# Varying a minibinder against a Helicobacter DjlA-domain protein

The starting design is an 82-residue helical minibinder that lays its third and fourth helices against a mostly helical target, with further contacts from its first helix and nearby loops. The target is a Helicobacter co-chaperone DjlA N-terminal domain-containing protein, or possibly one domain of it. None of these binders has been made or tested, so all structures and binding effects are computed predictions.

Target sequence: MFLHFLNQEQQGVLLYLTKEVMHSDGRDHELQLAQIEILSKQCENGVEERKISLEELSPIFTENKAKHSLLLELIGVALADSRWHENEKALIEKYAHKMGVSEQKVEELKNWVLKQMELYSQAISLLD

Starting binder: SSKRELMEEAYQAFKNTADKSTNRRVKRLAEKFASLLKSAIENDASNEEVKAVMKEIPEAGHKIYPLRDGLNVLLPLLAAIQ

The two are predicted to dock like this:
Amino acid sequence: MFLHFLNQEQQGVLLYLTKEVMHSDGRDHELQLAQIEILSKQCENGVEERKISLEELSPIFTENKAKHSLLLELIGVALADSRWHENEKALIEKYAHKMGVSEQKVEELKNWVLKQMELYSQAISLLD
Amino acid sequence: SSKRELMEEAYQAFKNTADKSTNRRVKRLAEKFASLLKSAIENDASNEEVKAVMKEIPEAGHKIYPLRDGLNVLLPLLAAIQ
């Protein structure tokens, strides 16, 4: 959903950063890889992973909508199995810091993702 | 949107997820949910029958973020069949 607020360059950076987040704990996670695969196929035609340095984040992501959209997609990958791992959290917070996004904003974005996942569980339980 | 339009949208979302995924668990669950919705659409399922279809979604399905596109459509569908 938030992928569509990113331009092609930003989408390529997203694909690179999602892999960095997944690898941050030294193991590949099945559901994180599944989410990255889906994101890759939802990107615009011709978009490929774009490796960047940490210092390149700020020049590429200048508007808040793009910064927050990137972070939401990274958080979605990190939470693919509903668990917030410390190494993934630390890496996402480092990216946010480089883009001038506060820790409070990152927490708001994370809580929004968790609420969406909880909402699905609550909706299904209403069928009882 | 109408009940039928939302069922078609959910079907397409799960079908697209299944087509795009090589992960066996995500693909199998997305295919299962798409098949259940397709059958309900073809049978002109009642609201109670649609609720029964939605109860077949495993509890683990809502904790599998890659299934979110289809799960997102199920929320307004539940509202439409109240």

Binder Tyr65 and Pro66 sit around target Gln35, while binder Leu71, Leu75 and Leu78 follow the target's last helix from Leu119 to Leu127. Every mutation is in the binder, and each variant is built on and compared with the current lead, initially the starting design.

Variant 1. Would R68H be expected to raise or lower binding to the target? Result: Lower it, most likely, and by a lot. Binder Arg68, on helix 4, forms a salt bridge with target Glu73, whereas the histidine variant cannot be placed reliably on the target. Histidine is shorter and mostly uncharged, so it probably cannot sustain that pairing.

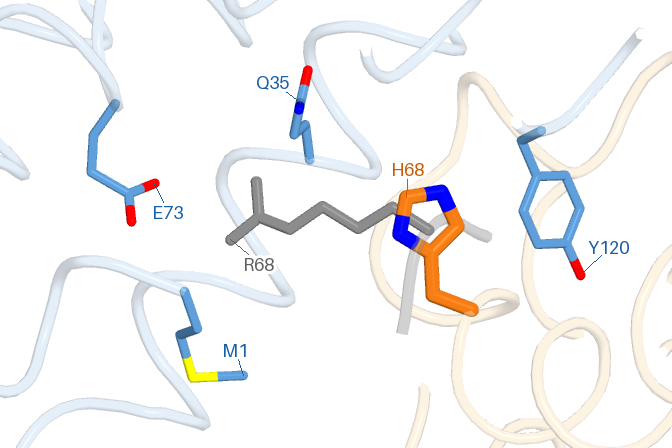
R68H near target Gln35, Glu73 and Tyr120, with the old side chain gray, the new one orange and target residues blue. Throughout, dashed lines are the polar contacts of just the one model drawn; the description keeps to bonds found in a majority of the models.

Variant 2. How does I57R compare with the current lead in affinity? Result: It is predicted to fall short. Binder Ile57, on helix 3, has no lasting contact with the target, yet arginine here leaves the binding arrangement uncertain. The contacts do not explain this, though a charged side chain may disturb the binder's own packing.

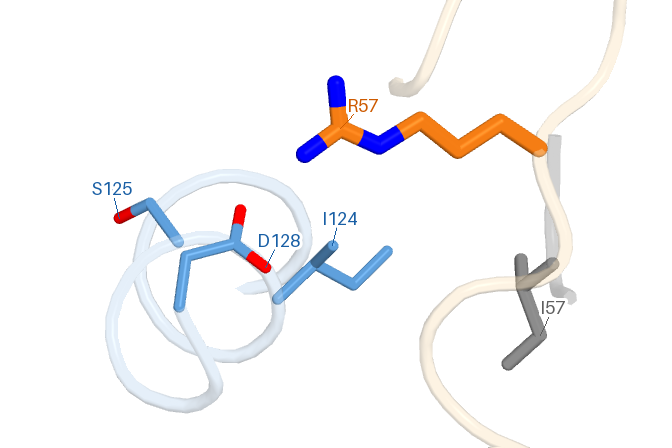
I57R, shown with target Ile124, Ser125 and Asp128.

Variant 3. In which direction does K55R shift affinity? Result: Neither; affinity is likely about unchanged. Binder Lys55, on helix 3, rests against target Leu127 and forms a salt bridge with target Asp128. Arginine gives up the packing but keeps the bridge, suggesting that either long, positive side chain serves. The lead keeps lysine.

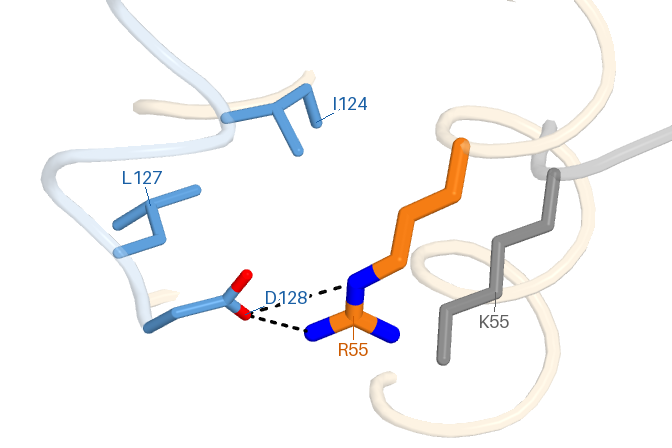
K55R beside target Ile124, Leu127 and Asp128.

Variant 4. How would you characterise the impact of K63R on the bound state? Result: Its modelled stability is essentially unaltered. Binder Lys63, in the loop before helix 4, makes a backbone hydrogen bond to target Ser82. Arginine retains this and adds a salt bridge to target Glu118, which may be worth little because water competes for both charges.

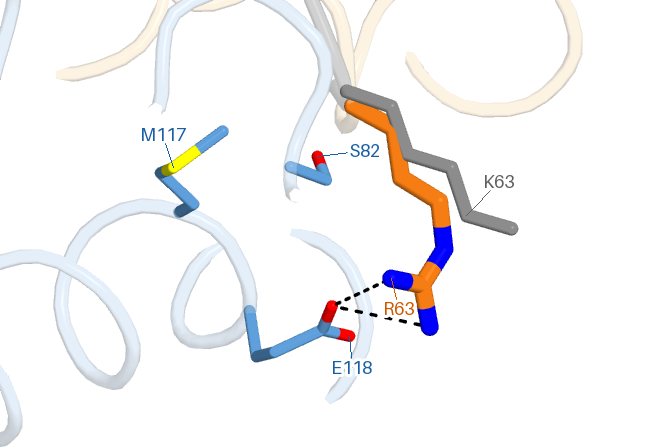
K63R with target Ser82, Met117 and Glu118.

Variant 5. What happens to binding in the H62Y variant? Result: It likely goes down sharply. Binder His62, in the same loop, leans on target Ser121. With tyrosine, no dependable bound arrangement emerges, perhaps because the larger ring does not fit against the target's last helix.

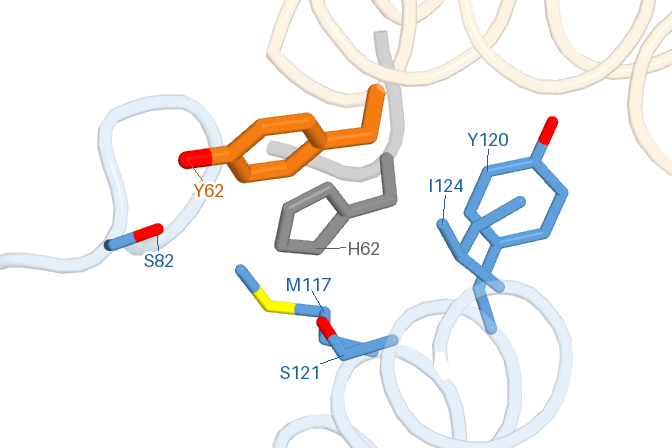
H62Y among target Met117, Tyr120, Ser121 and Ile124.

Variant 6. Should M54W raise or lower binding relative to the current lead? Result: Neither; it likely leaves binding much the same. Binder Met54, on helix 3, makes no consistent target contact, while tryptophan reaches target Ala123, Ile124 and Leu127. However, the backbone hydrogen bond between binder Tyr65 and target Ala80 disappears, possibly offsetting the added packing.

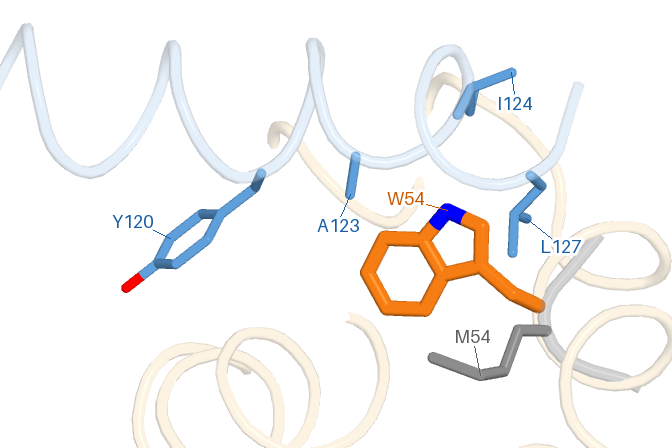
M54W with target Tyr120, Ala123, Ile124 and Leu127.

Variant 7. How does the affinity of H62N compare with the lead's? Result: The two are predicted to match closely. Asparagine hydrogen-bonds to target Ser121, where histidine only packs. Meanwhile target Tyr120 trades its contact with binder Leu71 for contacts with binder Met54 and Pro58. Together with H62Y, this suggests that the loop accepts a modest polar side chain more readily than a bulky one.

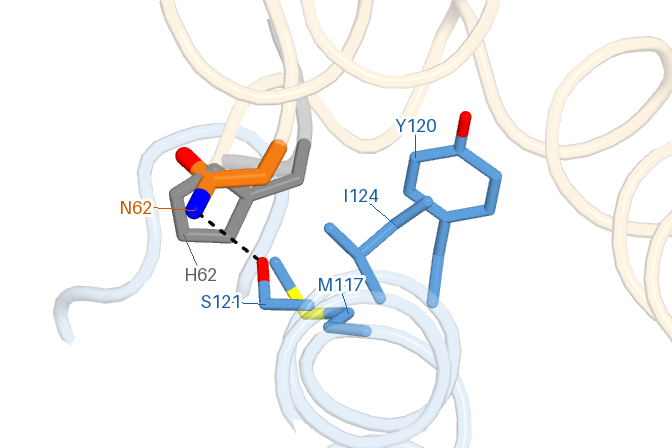
H62N near target Met117, Tyr120, Ser121 and Ile124.

Variant 8. Which way does P58L move affinity? Result: Upward; affinity likely rises greatly, and this variant becomes the current lead. Binder Pro58, on helix 3, has no stable hold on the target, but leucine nestles against target Tyr120, Ala123 and Ile124. Binder Glu59 and His62 also reach target Ile124, and binder Pro66 meets target Leu31. In exchange, binder His62 leaves target Ser121, and the backbone hydrogen bonds to target Ser82 and Ala80 are lost. Covering this hydrophobic patch probably outweighs those losses, and removing a proline may also steady the helix.

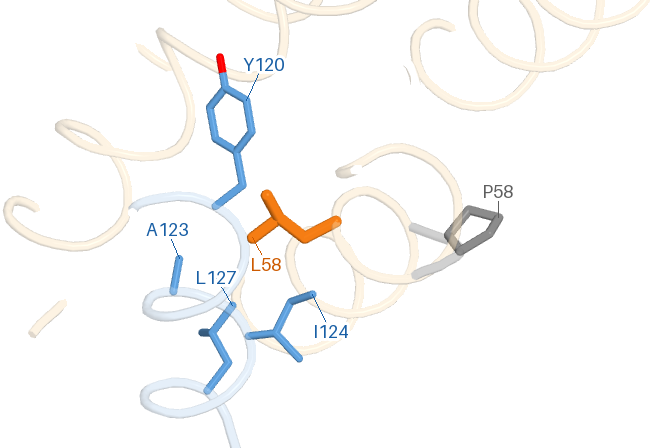
P58L with target Tyr120, Ala123, Ile124 and Leu127, the old binder laid onto the new pose.

Variant 9. What does P66L do to the bound state? Result: It is predicted to destabilise it severely. Binder Pro66, early in helix 4, fits against target Leu31, Ala34 and Gln35. Leucine keeps these and adds target Ala80, and contacts with target Ser82 and Val113 appear elsewhere. But binder Thr22 loses its backbone hydrogen bond to target Glu37, binder Tyr65 leaves target Gln35, and binder Asp69 loses its hydrogen bond to target Gln42. Proline's compact, rigid ring may keep these surrounding contacts aligned.

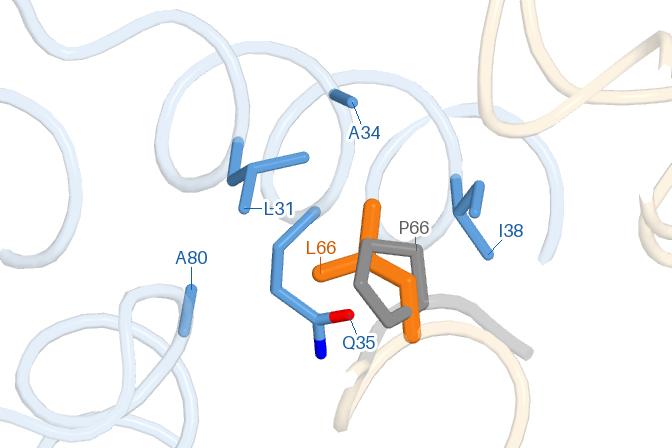
P66L among target Leu31, Ala34, Gln35 and Ala80.

Variant 10. What becomes of binding with L71I? Result: It likely falls steeply. Both side chains at this helix 4 position touch target Tyr120, but in the variant binder Leu78 loses contact with target Ala123. Isoleucine branches closer to the backbone, which may alter how the helix seats.

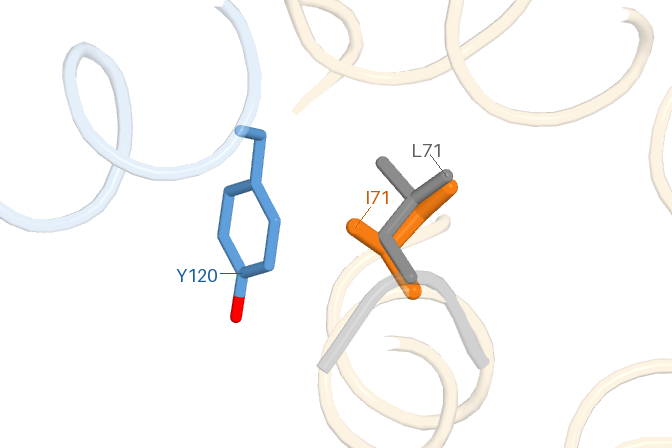
L71I beside target Tyr120.

Variant 11. Would you expect T17D to raise or lower binding? Result: Lower it, most likely, by a wide margin. Threonine and aspartate at this helix 1 position both merely graze target Ile38, and binder Met54 gains a contact with target Leu127. The contacts do not account for the drop, although a charge beside a hydrophobic residue could be costly.

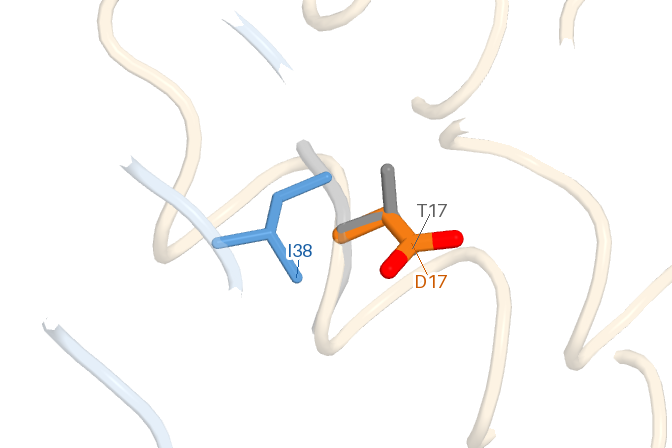
T17D near target Ile38.

Variant 12. How does L71F measure up to the current lead? Result: Its predicted affinity is lower. Phenylalanine, like leucine, lies against target Tyr120, but binder Leu58 no longer reaches target Ala123. Since isoleucine also fares poorly, the position seems to need leucine's shape as well as its hydrophobicity.

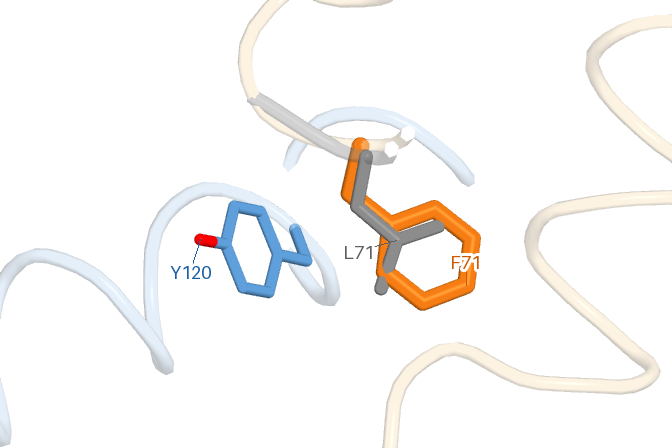
L71F beside target Tyr120.

Variant 13. In which direction does E59Q shift affinity? Result: Neither; it likely stays about level. Binder Glu59, on helix 3, touches target Ile124 and lies near the like charge of target Asp128. Glutamine keeps the contact without the charge, and binder Met54 meets target Leu127. The repulsion was presumably minor, and the lead keeps glutamate.

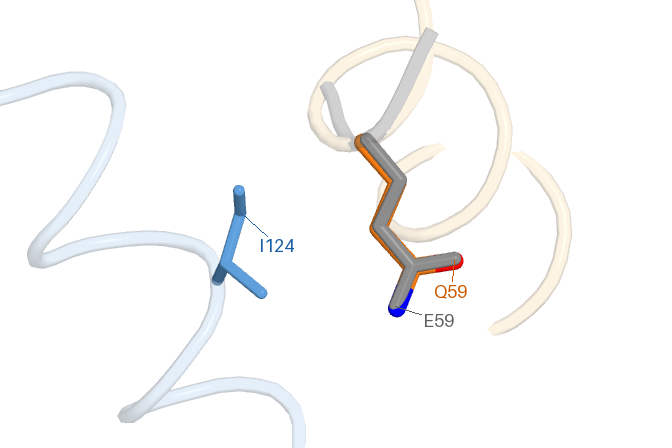
E59Q next to target Ile124.

Variant 14. How does D69I affect the bound state? Result: The modelled complex is destabilised. Binder Asp69, on helix 4, hydrogen-bonds to target Gln42, whereas isoleucine rests on target Met1. Binder Tyr65 gains target Val113, while binder Pro66 loses target Leu31. The new nonpolar contacts apparently do not replace what is lost.

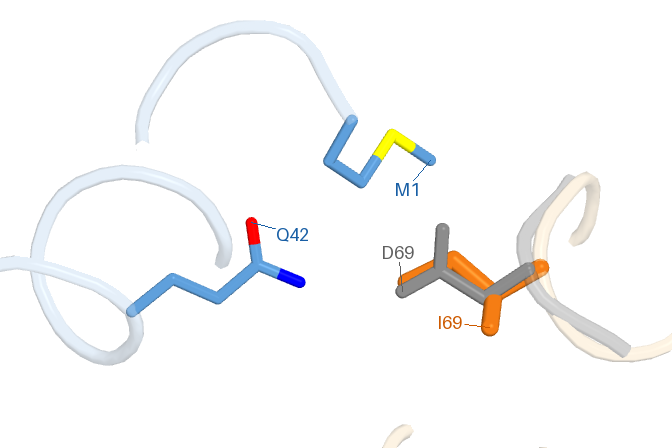
D69I with target Met1 and Gln42.

Variant 15. What happens to binding in the K20A variant? Result: It likely goes up, and K20A joins P58L in the current lead. Binder Lys20, on helix 1, lies against target Lys41 and makes a backbone hydrogen bond to it. Alanine loses that bond but packs against both target Ile38 and Lys41. A small, neutral side chain probably fits more closely and avoids bringing positive charges together.

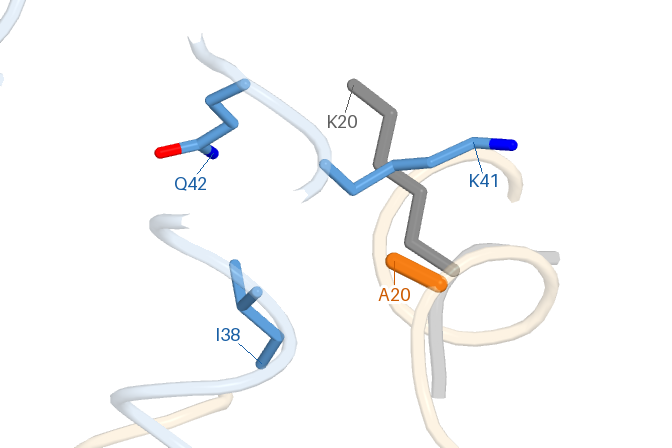
K20A near target Ile38, Lys41 and Gln42.

Variant 16. Would N72R be expected to strengthen or weaken binding? Result: Weaken it, most likely. Binder Asn72, on helix 4, both packs against target Tyr120 and hydrogen-bonds to it. Arginine only brushes that tyrosine and may be too long to make the bond. New contacts of binder Met54 with target Leu127 and binder His62 with target Ser121 do not appear to compensate.

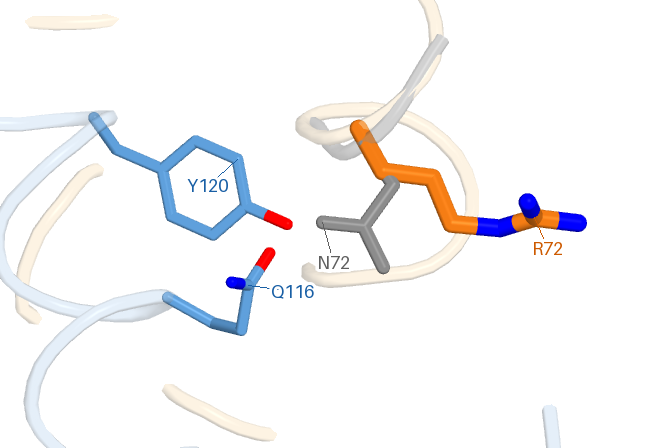
N72R with target Gln116 and Tyr120.

Variant 17. How does K55T compare with the lead in affinity? Result: It is expected to fall short. Threonine loses lysine's salt bridge to target Asp128 and scarcely reaches target Leu127, although binder Met54 now touches that leucine. Since K55R keeps the bridge without the packing and holds level, the charge pair is probably what matters.

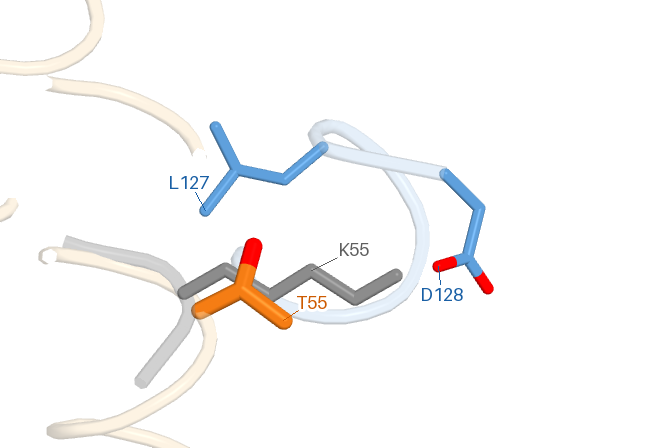
K55T beside target Leu127 and Asp128.

Variant 18. Which way does P66D shift affinity? Result: Downward; affinity likely drops a long way. Proline packs against target Leu31, Ala34 and Gln35, but the aspartate variant has no trustworthy placement on the target. A charge probably suits this largely nonpolar site badly, and aspartate, like leucine, lacks proline's rigid ring.

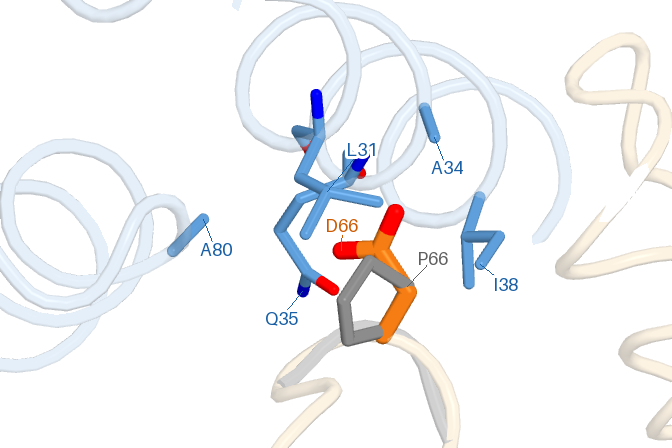
P66D laid onto the earlier design's pose, with target Leu31, Ala34, Gln35 and Ala80.

Variant 19. What is the impact of N72T on the bound state? Result: Its predicted stability hardly changes, and the lead keeps asparagine. Threonine preserves the hydrogen bond to target Tyr120 while shifting its packing to target Met1. Binder Met54 replaces Lys55 against target Leu127, and binder His62 and Arg68 gain target Ser121 and Tyr120, respectively. Set beside N72R, this points to the hydrogen bond as the useful feature.

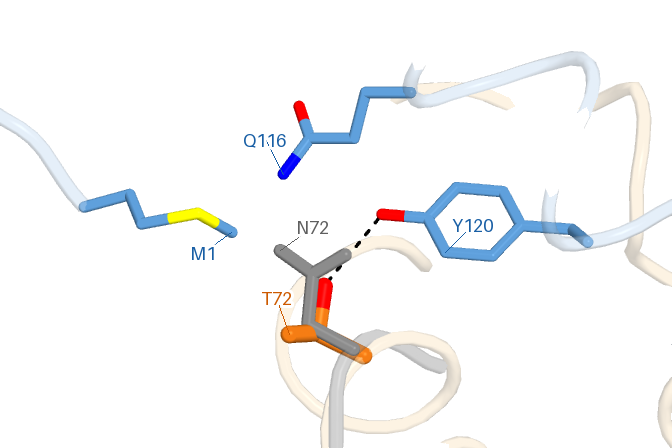
N72T with target Met1, Gln116 and Tyr120.

The best design overall is K20A+P58L, which has a confidently modelled interface and is predicted to bind far better than the start.

Final binder: SSKRELMEEAYQAFKNTADASTNRRVKRLAEKFASLLKSAIENDASNEEVKAVMKEILEAGHKIYPLRDGLNVLLPLLAAIQ

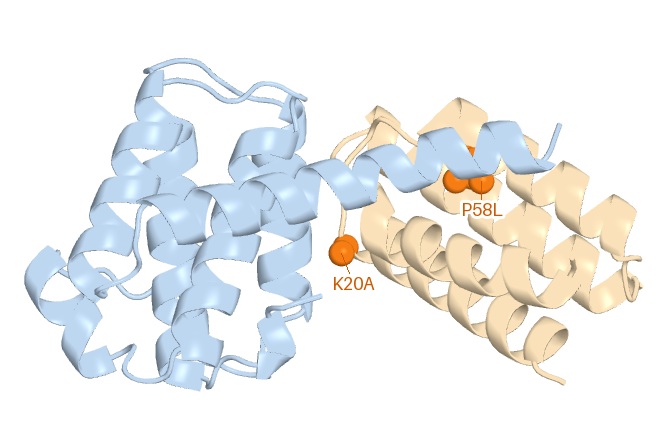
The whole final complex, with the target pale blue, the binder pale orange and the side chains changed by K20A+P58L as orange spheres.

What does this target want from a binder? The predictions favor well-fitted hydrophobic cover of target Tyr120, Ala123, Ile124 and Leu127. Binder Leu58 brings the largest computed gain, and position 71 prefers leucine to isoleucine or phenylalanine. Binder Leu75 and Leu78 extend that surface, though neither is varied here. Against the target helix spanning Leu31 to Lys41, the predictions favor binder Pro66, next to the unvaried Tyr65, and a small, neutral residue at binder position 20.

Around this packing, they favor binder Arg68 for target Glu73, a long positive side chain at 55 for target Asp128, aspartate at 69 for target Gln42, and a short hydrogen-bonding residue at 72 for target Tyr120. They disfavor aspartate at binder positions 17 and 66, arginine at 57 and 72, tyrosine at 62 and leucine at 66. Extra contacts alone, as at binder positions 54 and 63, need not improve predicted binding.